Target, a DUF4158 domain-containing protein from a Poribacteria bacterium (possibly a single domain of it): MPKPTASTTYFFTQAEHEILKSICAYMVGVPCDTALDIPVITIDTFVKQLPKTLRTQLRFALFLFQWAPVIFIGKLRHFTQLDPPDAVRYIDTWAKSRLGVRRKLFRGLRDIAFLGYYSAR

Starting minibinder, 68 residues: MTLKEAQLEFLKDFSSLFNDKADKEAEKYFKKYDFSSFYKKEKDLKESYELMIIDFAKDRFGVEVEPD

Predicted structure:
């Protein structure tokens, strides 16, 4: 994440920024590299315009998504540490979950990723 | 209405973890525009995404999204 300037104050932490980069990479199907910093900054800009409740829910969703692979696929790795086959399988468990909250979380993250990526271009 | 404005409204409408009605509405759009696959797409999904947002803006607000 670029360092903030006086005119830019980021909502997401550096850790959350890196989680979002990885999410964007998988949702769009592109390499996870510095080219995704701009889409993630775009996400940050849009998220600041959301009601506080949605911003808080998104932060919680990123935390759950990063840490849950231990629980849902039995890997001792955070989401950003998964190799691509495991990450795809992990994301699919959210997309196809029997629990509505998990499906909504996936869809929200997908929408945010698409918004950031396709708005930044 | 611009595309970015429509995108923000879509996000506001459909990004609640606890709103079942919004979730069901959003899923109709995602299914209609084939967003069930998210990894290693053979083609850029930008057109499909934009069409989804345009469709949403027409349904929700009765307006055409301005071309970029």
């Amino acid at each position: 994440m670029p360092k903030p300037t006086a005119s830019t104050t980021y909502f997401f932490t550096q850790a959350e920024h890196e989680i979002l980069k990885s999410i964007c990479a998988y949702m769009v199907g592109v390499p996870c590299d510095t080219a995704l910093d701009i889409p993630v900054i775009t996400i940050d800009t849009f998220v600041k315009q959301l009601p506080k409740t949605l911003r808080t829910q998104l932060r919680f969703a990123l935390f759950l998504f990063q840490w849950a692979p231990v629980i849902f696929i039995g890997k001792l790795r955070h989401f950003t540490q998964l190799d691509p086959p495991d990450a795809v399988r992990y994301i699919d468990t959210w997309a196809k979950s029997r629990l509505g909250v998990r499906r909504k979380l996936f869809r929200g993250l997908r929408d945010i990723a698409f918004l950031g990526y396709y708005s930044a271009r | 209405m611009t595309l970015k404005e429509a995108q923000l409204e879509f996000l506001k409408d459909f990004s609640s973890l606890f709103n079942d009605k919004a979730d069901k509405e959003a899923e109709k759009y995602f299914k209609k525009y084939d967003f069930s696959s998210f990894y290693k797409k053979e083609k850029d999904l930008k057109e499909s995404y934009e069409l989804m947002i345009i469709d949403f803006a027409k349904d929700r607000f009765g307006v055409e999204v301005e071309p970029d």

The site on the target was mostly helical. It offered hydrophobic patches around Phe46, around Met27 and Phe106, and around Phe114 and Tyr118, along with a charged stretch formed by Lys104, Arg107, Arg110 and Asp111. None of these binders was made or assayed, so all structures and binding effects are predictions. Each variant was compared with the parent sequence it came from, the best design up to that point.

The binder with two loop changes, Phe18 to Asp and Phe38 to Ile, was predicted to underperform the parent sequence by far. Phe18 had rested against target Gln57, and Phe38 against target Met27, Val88, Ile91, Asp92 and Phe106. Losing both rings may have cost too much buried surface, but the variant could not be placed reliably on the target.

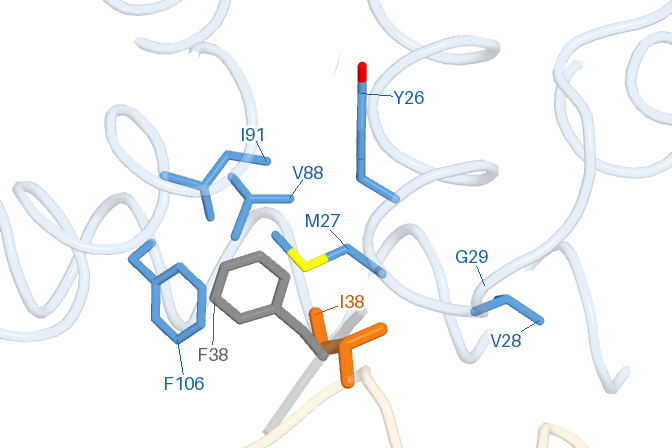
Binder Phe38 to Ile, overlaid on the parent pose near target Met27, Val88 and Phe106, with the old side chain gray, the new one orange and target residues blue. Here and below, any dashes link polar atoms that lie close in one sampled model; the text follows the consensus of the predictions, so the two can differ.

Carrying Ala22 to Gly in helix 2 and Phe38 to Ile, the binder was probably much weaker than the parent sequence, as modelled. No dependable pose emerged. Ala22 had made no lasting target contact, so glycine may have loosened the helix, though its effect could not be separated from that of Ile38.

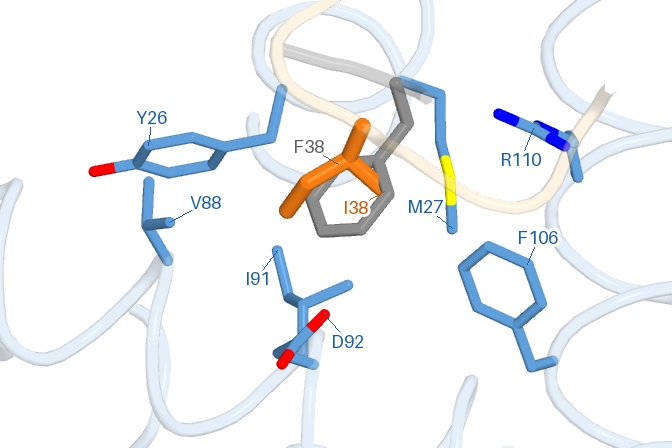
Binder Phe38 to Ile among target Met27, Ile91, Asp92 and Phe106.

Against the target, the variant with Tyr39 to Gly in a loop and Lys46 to Arg in helix 3 was predicted to perform better, and it became the parent sequence. Tyr39 had leaned on target Tyr26 and Val88, whereas Gly39 formed backbone-to-backbone hydrogen bonds with target Tyr26 and Met27, perhaps because shedding the side chain let the chains approach. Arg46 kept lysine's contact with target Tyr118 and hydrogen-bonded to the target backbone at Tyr117 and Tyr118, despite the like charge of target Arg121 nearby. Either change could have supplied the gain.

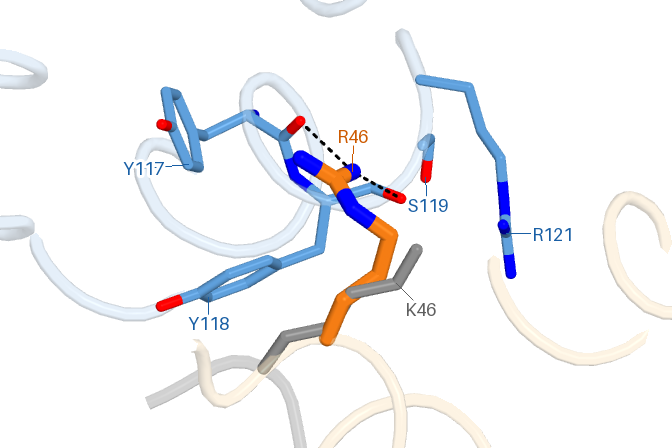
Binder Lys46 to Arg beside target Tyr117, Tyr118 and Arg121.

With Leu17 to Ile in a loop and Phe30 to Lys in helix 2, the parent sequence was expected to remain by far the better binder. Leu17 had contacted target Gln57 and Leu105, and Phe30 had lain across target Arg110, Asp111 and Phe114. The variant had no reliable pose, but lysine was plausibly a poor substitute for a flat ring next to an arginine.

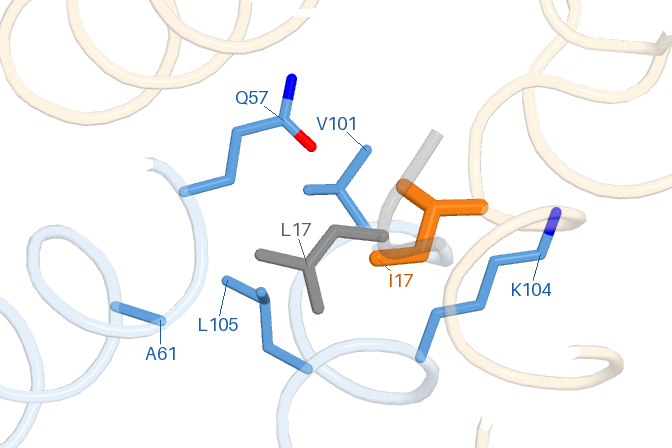
Binder Leu17 to Ile near target Gln57, Lys104 and Leu105.

The binder with Lys40 to Asn in a loop and Arg46 to Glu underperformed the parent sequence in the predictions. Asn40 gave up a glancing contact with target Val28 and Gly29. Glu46 formed a salt bridge with target Arg121 but lacked arginine's hydrogen bonds to the target backbone, and binder Gly39 lost its bond to target Met27. Pairing the charges apparently did not repay those losses.

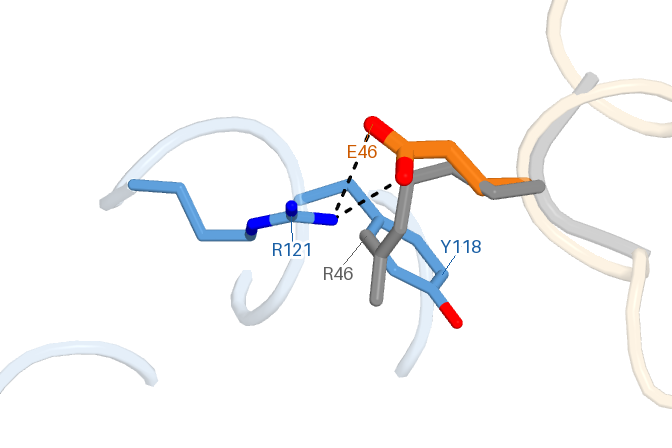
Binder Arg46 to Glu beside target Tyr118 and Arg121, with the parent overlaid on the variant's pose.

Carrying Lys12 to Glu in helix 1 and Gly39 to Thr, the binder was predicted to be far weaker than the parent sequence. Lys12 had only grazed target Gln49, Leu50 and Leu54. A branched threonine may have obstructed the backbone pairing of Gly39 with target Tyr26 and Met27, though no trustworthy pose was available to show it.

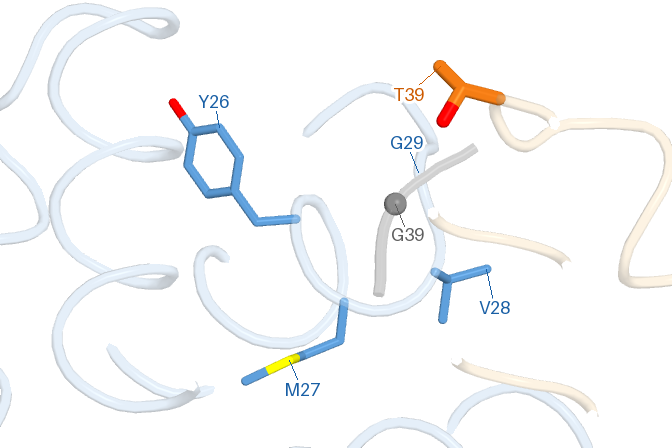
Binder Gly39 to Thr, overlaid on the parent pose near target Tyr26 and Met27.

The variant with Gln7 to Lys in helix 1 and Ser16 to Asn in the following loop performed better in the modelling, and both changes were kept. Lys7 preserved the hydrogen bond to target Ser119 and added packing against it and target Phe46 and Leu115, as lysine's long hydrocarbon stem allows. Asn16 settled against target Leu54, which serine had only brushed.

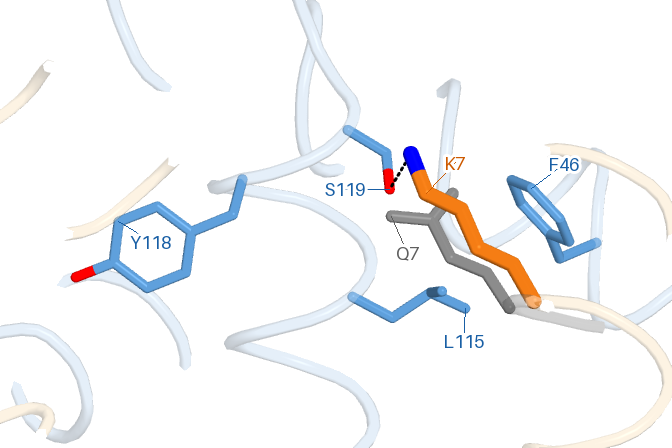
Binder Gln7 to Lys among target Phe46, Leu115 and Ser119.

When Leu17 to Ile was combined with Lys41 to Ala in a loop, the parent sequence remained much the better predicted binder. Ile17 kept the backbone hydrogen bond to target Gln57 and added one to target Lys104, while its packing moved from target Gln57 and Gly108 to Lys104 and Leu105. The binder shifted, and its Lys7 and Leu11 came off target Phe46, which may explain the drop. Neither Lys41 nor Ala41 held a consistent contact.

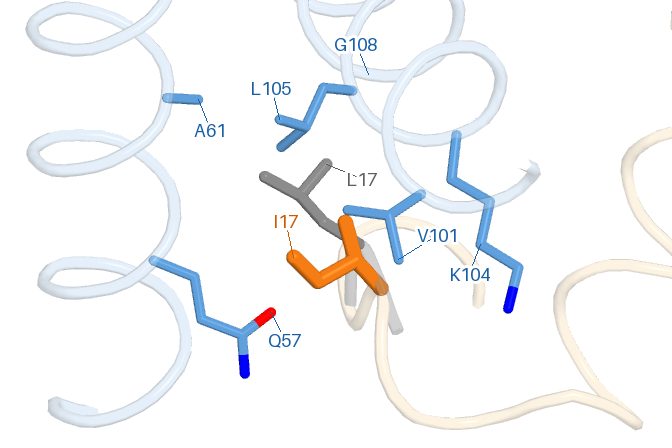
Binder Leu17 to Ile near target Gln57, Lys104, Leu105 and Gly108.

The binder with Phe30 to Leu and Lys41 to Ala was computed to fall far short of the parent sequence. Its placement was uncertain. Leucine may have been unable to cover target Arg110, Asp111 and Phe114 as the ring had, but Ala41 was shared with the previous variant and could also have contributed.

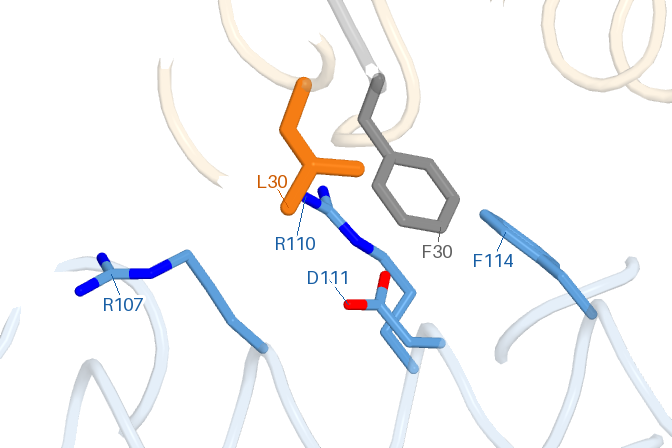
Binder Phe30 to Leu beside target Arg107, Arg110, Asp111 and Phe114.

Carrying Leu11 to Met in helix 1 and Tyr49 to Ser in helix 3, the binder was expected to be much weaker than the parent sequence. Leu11 had sat against target Phe46, Leu50 and Leu115, and Tyr49 against target Phe114, Leu115 and Tyr118. No clear pose resulted; a small, polar serine would probably have left the latter patch exposed.

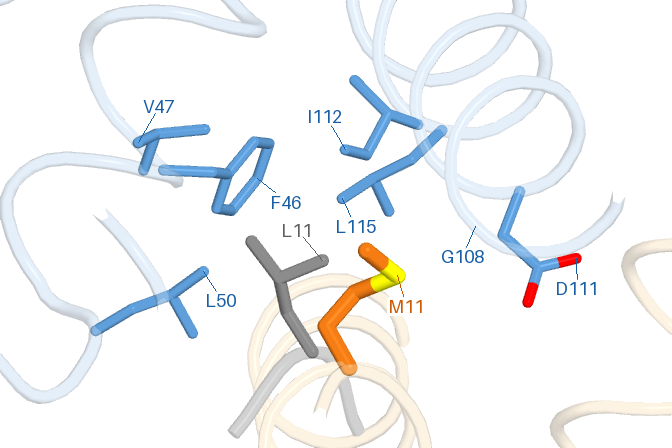
Binder Leu11 to Met among target Phe46, Leu50 and Leu115.

Against the target, the variant with Asp23 to His in helix 2 and Leu45 to Met in a loop was predicted to do better, and it became the parent sequence. His23 stayed against target Lys104 but gave up the salt bridge to target Arg107, while Met45 touched target Tyr118 as leucine had. These contacts did not explain the gain. It may have arisen nearby, where binder Phe35, Ser36 and Phe38 picked up target Tyr118, Arg110 and Met27, respectively.

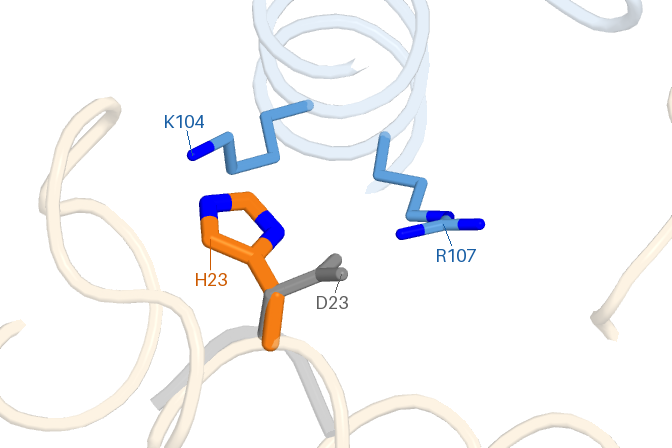
Binder Asp23 to His beside target Lys104 and Arg107.

With the loop changes Leu17 to Tyr and Ser36 to Glu, the parent sequence stayed far ahead in predicted binding. Leu17 and Ser36 had made backbone hydrogen bonds to target Gln57 and Arg110, respectively. The larger side chains may have crowded these close approaches, although the variant could not be positioned with confidence.

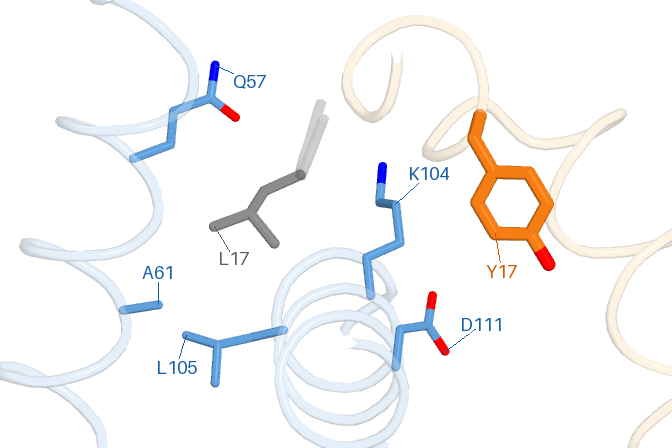
Binder Leu17 to Tyr, overlaid on the parent pose near target Gln57, Lys104 and Leu105.

The binder with Lys7 to Ala in helix 1 and Glu50 to Pro in helix 3 was predicted to underperform the parent sequence badly. Ala7 lost target Phe46 and Ser119 and only skimmed target Leu115. Pro50 sat closer against target Tyr118 than glutamate had, but binder Arg46 lost its bonds to the backbone of target Tyr117 and Tyr118. Proline, which lacks a backbone NH, may have distorted the helix.

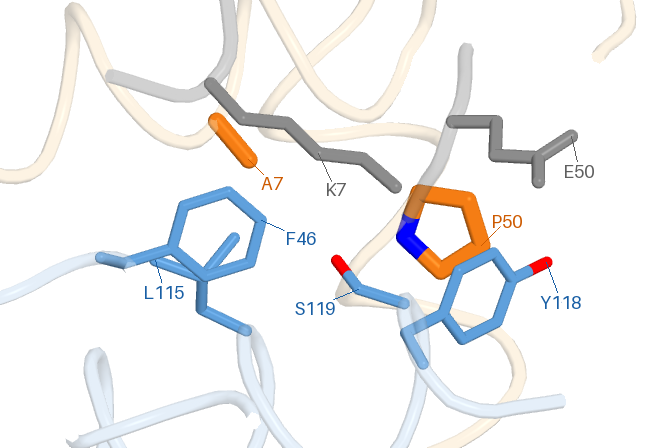
Binder Lys7 to Ala and Glu50 to Pro near target Phe46, Leu115, Tyr118 and Ser119.

Carrying His23 to Tyr and the loop change Phe35 to Tyr, the binder was modelled as weaker than the parent sequence. Tyr23 touched target Arg107 as well as Lys104. Tyr35 kept target Phe114 and gained a backbone hydrogen bond to target Arg110, but left target Tyr118. Binder Leu11 also lost target Leu115, so reduced hydrophobic packing may have outweighed the additions.

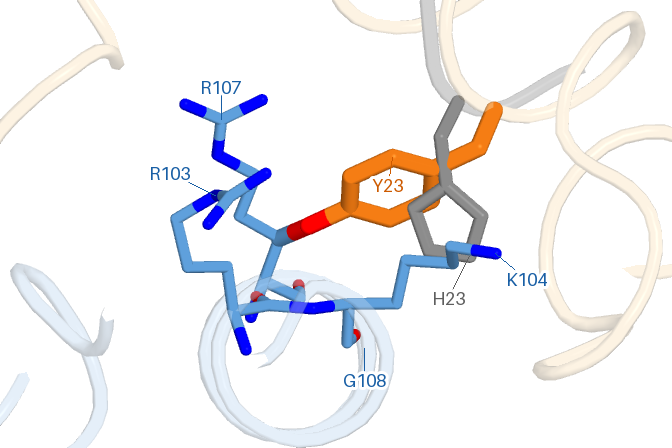
Binder His23 to Tyr near target Lys104 and Arg107.

The variant with Phe10 to Trp in helix 1 and Leu17 to Ile performed better in the predictions and became the parent sequence. Phe10 had no stable contact at this stage, whereas Trp10, whose ring carries an NH donor, lay against target Asp111 and hydrogen-bonded to it. Ile17 kept the backbone bond to target Gln57 and moved its packing to target Lys104 and Leu105, while binder Phe18 reached target Val101. Ile17 had appeared in two much poorer variants, so its effect probably depended on the accompanying residues.

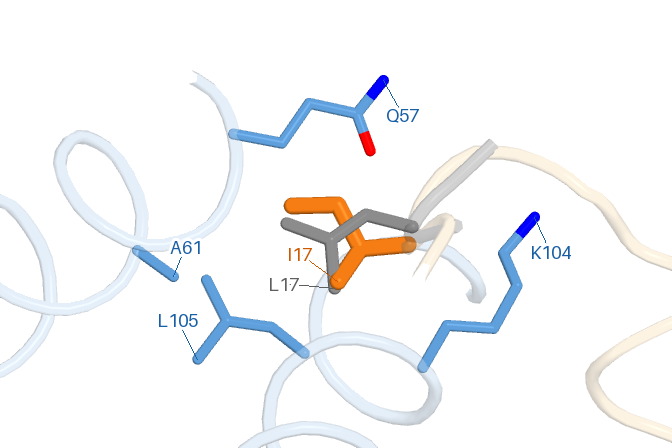
Binder Leu17 to Ile among target Gln57, Ala61, Lys104 and Leu105.

With Phe35 to Leu and Phe38 to Ile, the parent sequence was roughly matched in predicted binding, and it was retained. Leu35 lost target Tyr118 and only grazed target Arg110 and Phe114, though binder Phe30 gained contact with the latter. Ile38 kept target Met27 and Phe106, trading Val88 and Ile91 for Arg110. Its earlier poor showings may therefore have reflected its partner changes or the earlier parent sequence.

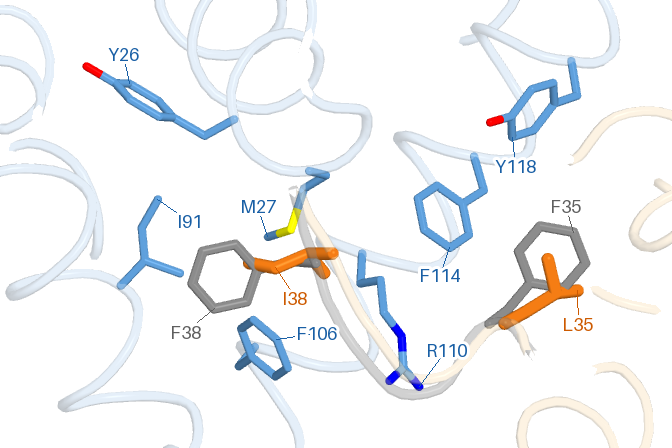
Binder Phe35 to Leu and Phe38 to Ile near target Met27, Phe106, Arg110 and Phe114.

The binder with the loop changes Phe35 to Leu and Glu42 to Ser was predicted to about match the parent sequence, and neither was kept. Leu35 held target Phe114 but not Tyr118, and binder Met45 also reached target Phe114, possibly compensating. Neither Glu42 nor Ser42 engaged the target consistently.

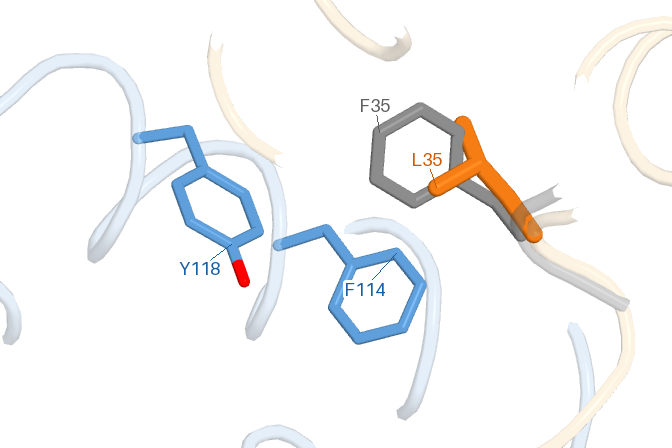
Binder Phe35 to Leu beside target Phe114 and Tyr118.

The best design carried Gln7 to Lys, Phe10 to Trp, Ser16 to Asn, Leu17 to Ile, Asp23 to His, Tyr39 to Gly, Leu45 to Met and Lys46 to Arg. It was predicted to bind far better than the start, with a confidently modelled interface.

Its sequence: MTLKEAKLEWLKDFSNIFNDKAHKEAEKYFKKYDFSSFGKKEKDMRESYELMIIDFAKDRFGVEVEPD

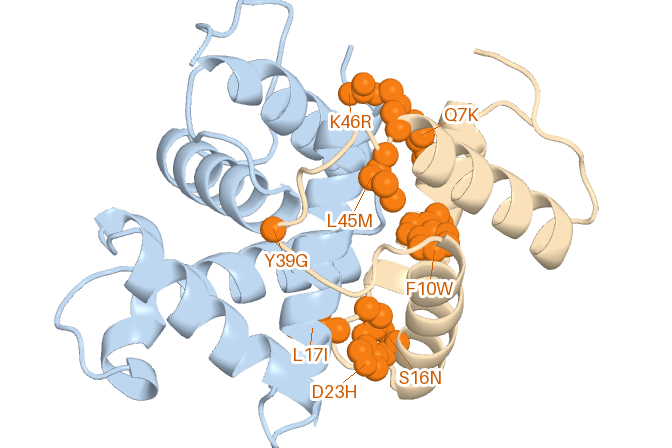
The whole final complex, with the target pale blue, the binder pale orange and side chains that differ from the start as orange spheres.

Because changes came in pairs, the preferences of single positions remained inferences. The predictions favored long or aromatic side chains over the target's hydrophobic patches: binder Lys7, Leu8 and Leu11 on target Phe46, and binder Tyr49 on target Phe114, Leu115 and Tyr118. Along the charged stretch they favored rings, with binder Trp10 and Phe30 at target Asp111 and binder His23 at target Lys104. They also favored hydrogen bonds involving the backbone, made by an aliphatic residue at binder position 17, glycine at 39 and arginine at 46. Binder positions 35 and 38 tolerated smaller hydrophobic residues in the best design.

The predictions went against variants that shortened binder residue 7 or 49, removed the ring at 18 or 30, placed tyrosine at 17, threonine at 39 or alanine at 41, introduced glycine or proline into a helix, or traded the backbone bonds of binder Arg46 for a salt bridge.